Residue changes in a minibinder against a cupin-domain protein

The binder covers a mixed patch on its target, the (S)-ureidoglycine aminohydrolase cupin domain-containing protein from Pseudomonadota. A loop rich in small polar and nonpolar residues runs beside strands that offer both greasy side chains and lysines. The structures and binding outcomes described here all came from a prediction model; none was measured in a laboratory.

Target sequence: MKTRIWSGASSAPPLPIAETNASKNEDQTMTITAFGKYTAPKSTPITADLDGWKPVAGTPSMKTWIENKTADGKFLTGFWEAMPGTYHVTYKADELIHLFEGKVTLTEDGTGKTAQFSAGDSFQIDAGFVGTWKTEERIRKIFAIRIA
Starting binder sequence: DDDDDDDEDSPYSAQYIWLPLIDMVLLAQQSDGDDEEEEEEDIEIMEQYMRQLQAVKYADDSSGLTPEQKRQKRREIAERALEFRREFLRRRQ

The target's loop residues S43 to G52 form most of the patch, with W53, K54, I66, K69 and L76 on the neighbouring strands. Two binder helices covered it. On helix 1, W18, L21 and V25 lay against the target's I46, I22 reached I66 and L76, and D23 paired with K69. On helix 2, E47, R51 and Q54 hydrogen-bonded to the loop, while K57 paired with D51. Each variant below was compared with the working design, the best version so far.

1. The first variant carried E47N, in the middle of the binder's helix 2. Here is the computed call for E47N: binding was up, and the change was kept. E47 had packed on the target's I46 and T47 and hydrogen-bonded to T47. N47 kept all of this and added a hydrogen bond to the backbone of A48. A shorter, uncharged side chain probably suits this polar loop better. The pose shifted, and Y58 lost its hydrogen bond to the backbone of W53.

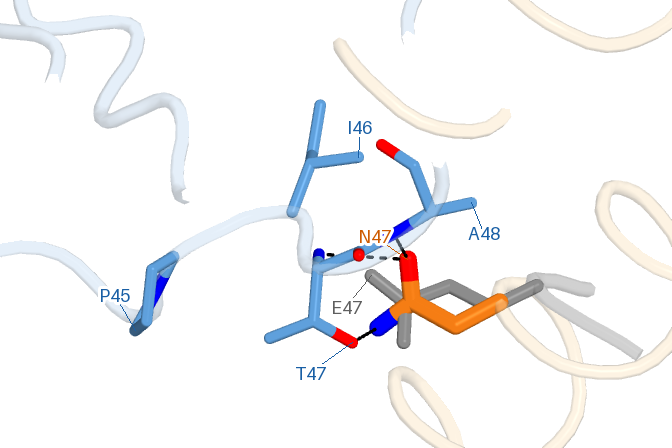
Close-up of E47N, with the old side chain gray, the new one orange and the target's P45, I46, T47 and A48 blue. Dashes in these pictures mark polar contacts in a single prediction; the description keeps to bonds found in a majority of the models.

2. Next came I43S, one turn earlier on helix 2. I43S was predicted to weaken binding, so I43 stayed in the working design. I43 had packed on the target's T44; S43 made only slight contact with T44 and P45. The likely reason is the loss of nonpolar bulk at the edge of the loop.

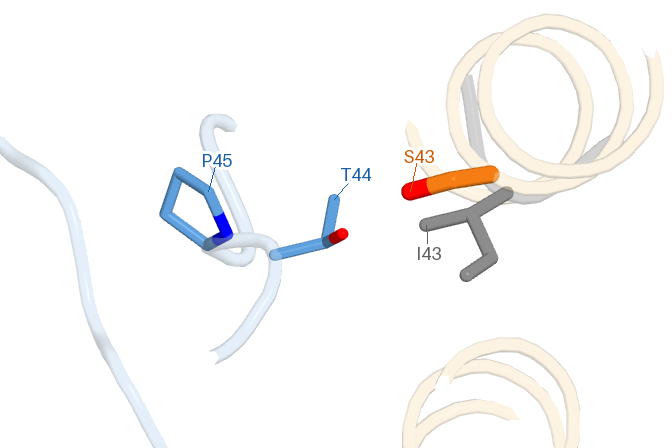
Close-up of I43S, the old binder laid onto the new pose, with the target's T44 and P45.

3. This variant combined A14H and Q29H on helix 1 with Y58Q on helix 2. Under it, interaction with the target was predicted to be strongly disfavoured, and all three changes were dropped. Before, A14 packed on D51, Q29 held S43 and the backbone of I66, and Y58 packed on K54. The model could not place the variant reliably, so there are no new contacts to interpret and no way to apportion the blame.

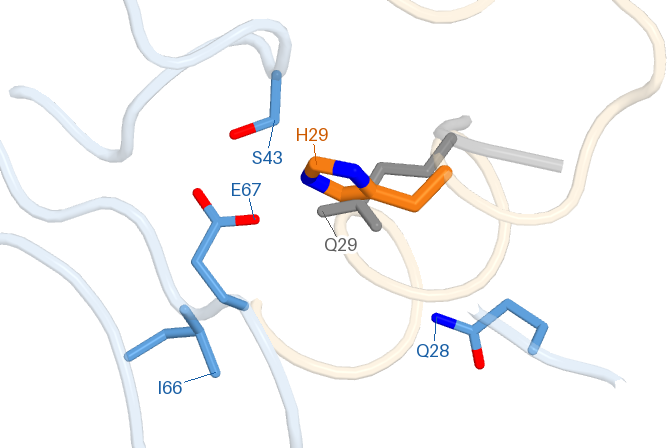
Close-up of Q29H, with the target's Q28, S43, I66 and E67.

4. Two helix 1 changes, L21F and Q29N, were made together. Predicted affinity for the target, with the working design as reference, increased, and both were carried forward. F21 still packed on the target's I46, now with an aromatic ring. N29 still packed on S43, but its hydrogen bond moved from the backbone of I66 to that of T44. The shorter amide may fit the shifted pose better, though the two contributions cannot be separated. W18 also gained contact with D49, while M50 lost A48.

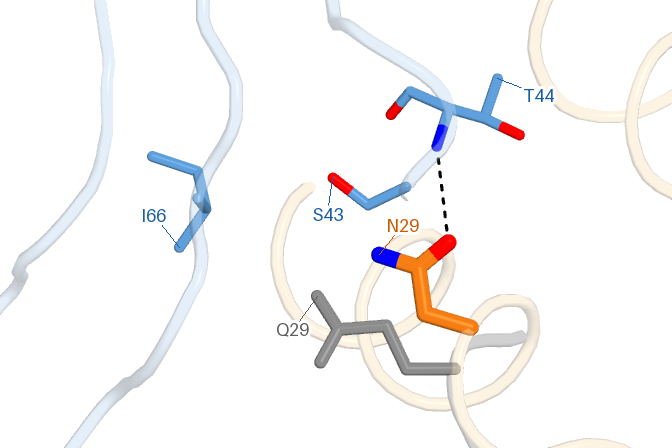
Close-up of Q29N, the old binder laid onto the new pose, with the target's S43, T44 and I66.

5. The next variant joined D9I in the N-terminal loop, Q15K on helix 1 and I43L on helix 2. The predicted consequence was badly weakened binding, and the working design was unchanged. I9 gained only a faint contact with the target's K92, K15 lost the slight touch Q15 had made on D51, and L43 still packed on T44. V25 also lost its packing on I46 as the pose moved. That loss fits the decline, but the contacts do not show which change caused it.

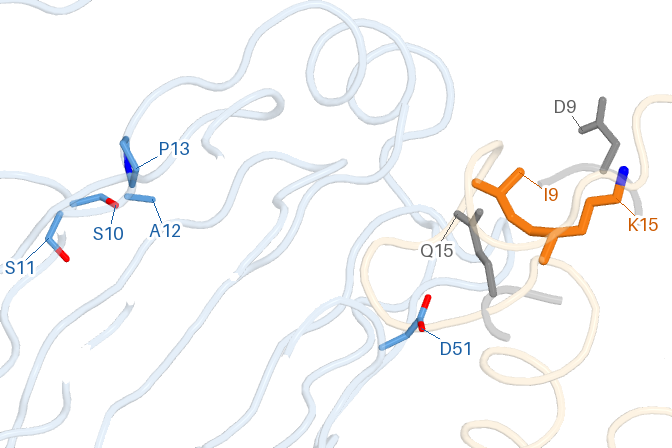
Close-up of Q15K and D9I, with the target's S10, S11, A12, P13 and D51.

6. L19M and L26V on helix 1 were combined with Q54N on helix 2. With all three applied, contact with the target was predicted to strengthen, and all three were kept. M19 touched K69 and G73 lightly, where L19 had packed only within the binder. V26 kept the target's I66 but gave up K69. N54 kept its hydrogen bond to the backbone of D49 and lost the one to L50. Y58 newly packed on W53, which may have helped; the shared result credits no single change.

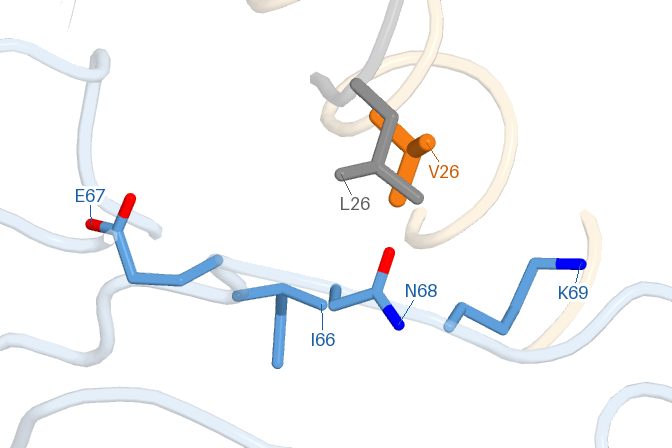
Close-up of L26V, with the target's I66, E67, N68 and K69.

7. This variant held E8D in the N-terminal loop, W18F on helix 1 and E40L on helix 2. Here is the computed call for the trio: binding was down, and none was kept. Position 8 had no steady contact before or after, and L40 packed on T44 as E40 had. F18 still packed on the target's L50 and D51 but lost I46. The smaller aromatic ring probably covered less of the nonpolar surface, though the changes were tested together.

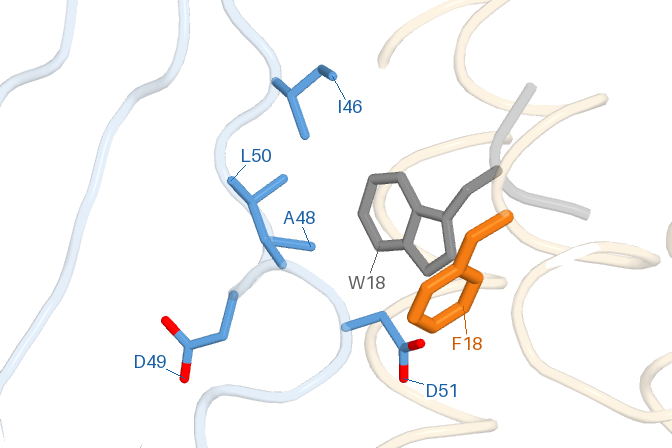
Close-up of W18F, with the target's I46, A48, D49, L50 and D51.

8. A14Q was tried alone near the start of helix 1. It was predicted to have no real effect on binding, and A14 was retained. A14 had only brushed the target's D51; Q14 did the same and also grazed I147. Such marginal contacts probably contribute little either way.

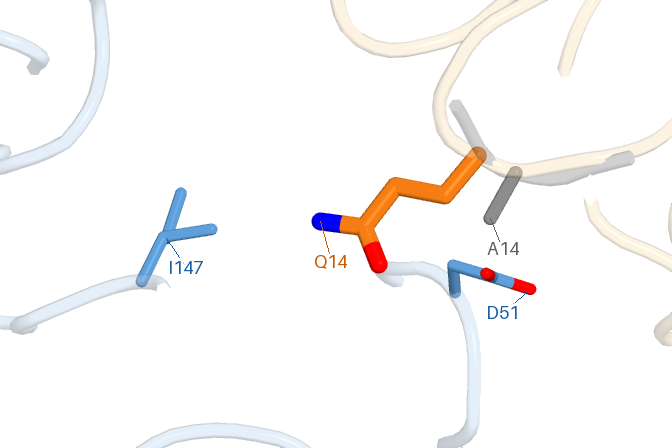
Close-up of A14Q, with the target's D51 and I147.

9. W18F returned, now with D23S on helix 1 and I43V on helix 2. Under this variant, interaction with the target was predicted to be disfavoured, and the working design stood. F18 kept L50 but lost the target's I46 and D51. S23 only touched K69, where D23 had formed a salt bridge. V43 still packed on T44. Losing a charge pair and aromatic bulk together plausibly explains the drop, but not how much each mattered.

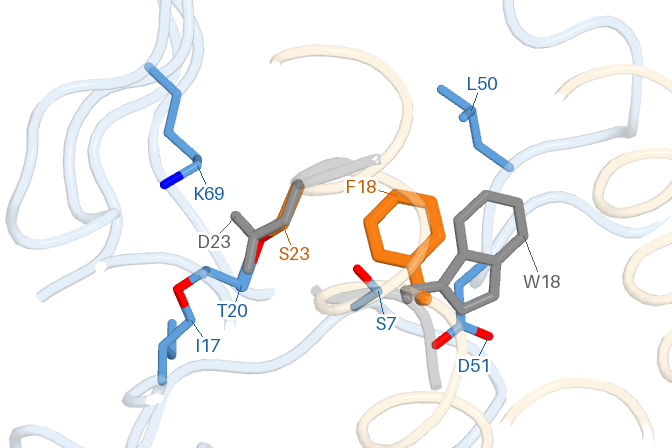
Close-up of W18F and D23S, the old binder laid onto the new pose, with the target's S7, I17, T20, L50, D51 and K69.

10. Here E8D and D34G, both in loops, accompanied W18N on helix 1. Predicted affinity, with the working design as reference, decreased, and the changes were discarded. Neither loop position had steady target contact before or after. N18 hydrogen-bonded to the target's D51 but no longer packed on I46 or L50. A small polar side chain probably could not replace the tryptophan's nonpolar cover, even though N29 and M50 gained contacts nearby.

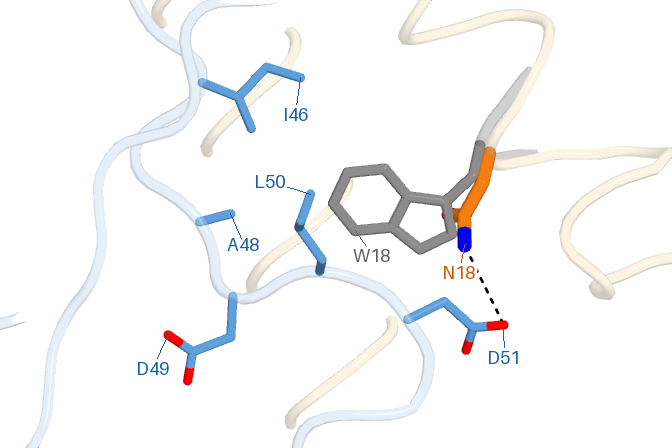
Close-up of W18N, with the target's I46, A48, D49, L50 and D51.

11. I22K on helix 1 was combined with D32V in a loop and M50F on helix 2. The predicted consequence was severely weakened binding, and the working design was kept. I22 had packed on the target's I66, K69 and L76; K22 kept only I66. V32 made no steady contact, and F50 touched A48 as lightly as M50 had. Putting a positive charge beside K69 and a greasy patch is the likeliest fault, though it was not tested alone.

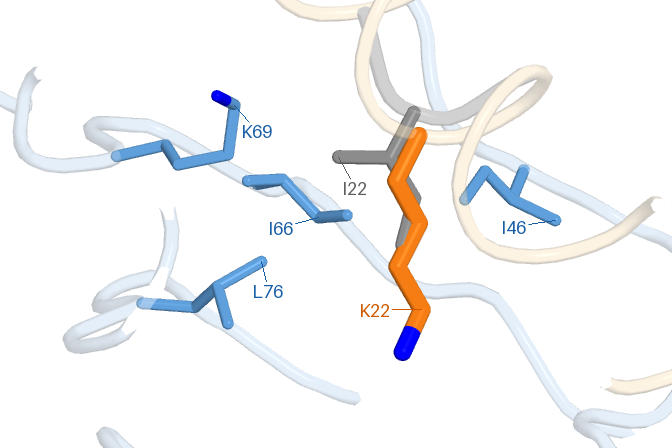
Close-up of I22K, with the target's I46, I66, K69 and L76.

12. This variant brought together E8H in the N-terminal loop, Q30N on helix 1 and R51N on helix 2. With these applied, contact with the target was predicted to persist about unchanged, and the working design stayed as it was. H8 packed on the target's K92, and position 30 remained free of steady contact. N51 still packed on A48 but lost R51's hydrogen bond to T47. That bond may matter little, or H8 may have offset its loss.

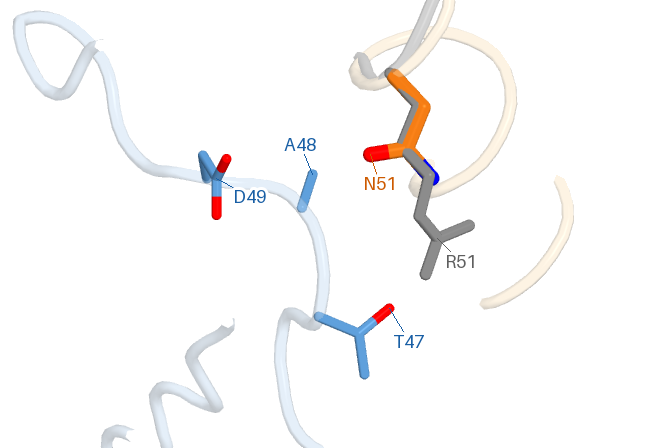
Close-up of R51N, with the target's T47, A48 and D49.

13. E8D was then tested by itself. Here is the computed call for E8D: binding was flat, and E8 remained. D8 brushed the target's K92, where E8 had no steady contact. The charge was the same and the contact slight, so a small effect is unsurprising.

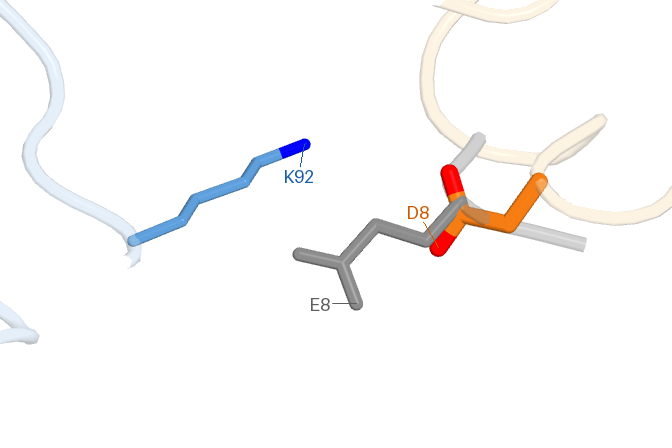
Close-up of E8D, with the target's K92.

14. Q15H, on helix 1, was also made alone. It was predicted to have no appreciable effect on binding, and Q15 was kept. Neither side chain held steady contact with the target, which probably explains the result despite a shift in the pose.

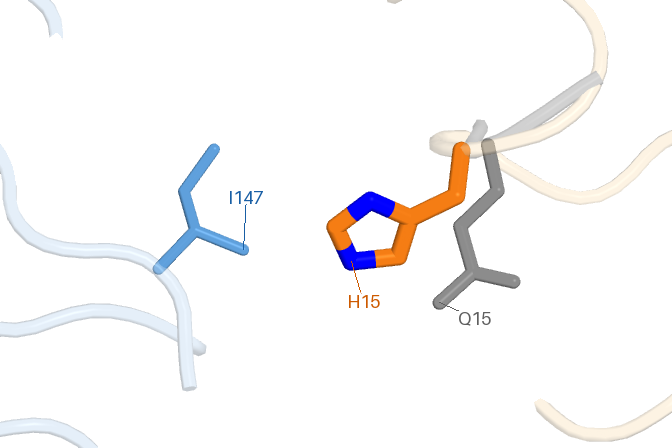
Close-up of Q15H, with the target's I147.

15. A14Q and Q15H were next paired. Under this variant, interaction with the target was predicted to be essentially unaffected, and neither was adopted. Q14 touched the target's D51 as lightly as A14 had, and H15 again lacked steady contact. The pair behaved as each change had alone.

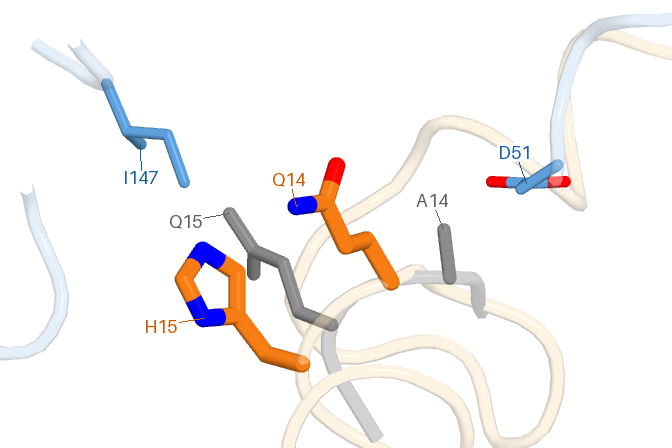
Close-up of A14Q and Q15H, with the target's D51 and I147.

16. K73L lay on helix 3, away from the target. Predicted affinity, with the working design as reference, was maintained, and K73 stayed. Neither the lysine nor the leucine made steady contact, so little change at the interface would be expected.

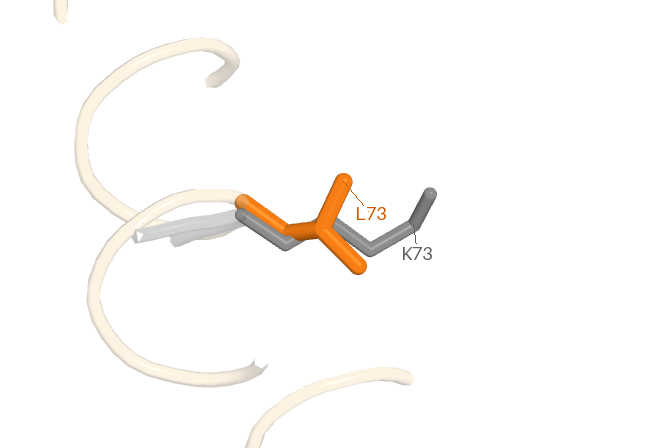
Close-up of K73L, where no target residue is close enough to be drawn.

17. N47Y revisited the helix 2 position changed in the first variant. The predicted consequence was drastically weakened binding, and N47 was retained. N47 had packed on the target's I46 and T47 and hydrogen-bonded to T47 and to the backbone of P45, T47 and A48. With Y47 the model gave no dependable placement. A bulky aromatic ring probably does not fit where a small amide sat so closely against the loop.

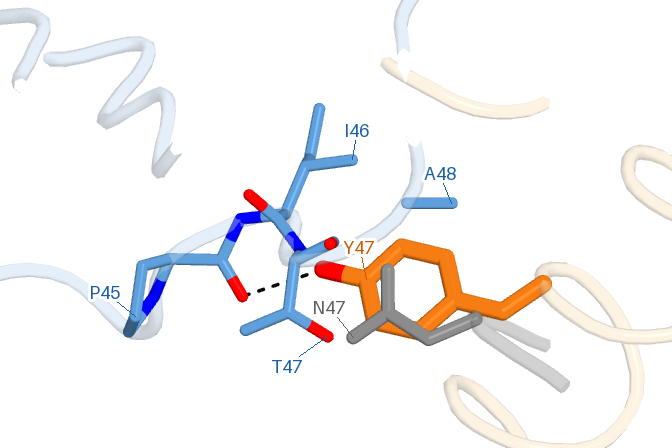
Close-up of N47Y, with the target's P45, I46, T47 and A48.

The overall best was therefore the working design from the sixth variant, carrying E47N, L21F, Q29N, L19M, L26V and Q54N. It was predicted to bind far better than the starting design.

Final binder sequence: DDDDDDDEDSPYSAQYIWMPFIDMVVLANQSDGDDEEEEEEDIEIMNQYMRQLNAVKYADDSSGLTPEQKRQKRREIAERALEFRREFLRRRQ

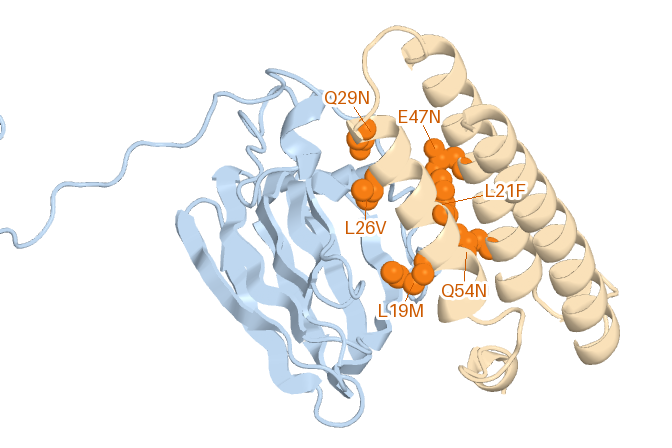
The whole final complex, with the target pale blue, the binder pale orange and the side chains that differ from the start as orange spheres.

What this target wants, as far as the predictions favor anything, is a greasy helix 1 beside a helix 2 that offers small polar groups to the loop. Position 47 is the clearest case: asparagine was favored over glutamate, and tyrosine was strongly disfavored. Asparagine at 29 and 54 also appeared in favored combinations, each bonding to loop backbone, but neither was tested alone.

On helix 1, tryptophan at 18 looks worth keeping, since every variant with phenylalanine or asparagine there fared worse, always alongside other changes. Phenylalanine at 21 and valine at 26 sat well in favored combinations. Position 22 probably needs a nonpolar side chain facing I66 and L76, and an acid at 23 suits K69, though both lessons come from grouped changes. On helix 2, position 43 needs nonpolar bulk against T44: serine alone was worse, while leucine and valine kept the contact but were never tested alone.

Positions 8, 14, 15 and 73 tolerated the single changes tried, so they offer room for other design goals more than for tighter predicted binding. The main things to avoid are bulk at 47, lost nonpolar cover at 18 or 43, and, more tentatively, a positive charge at 22.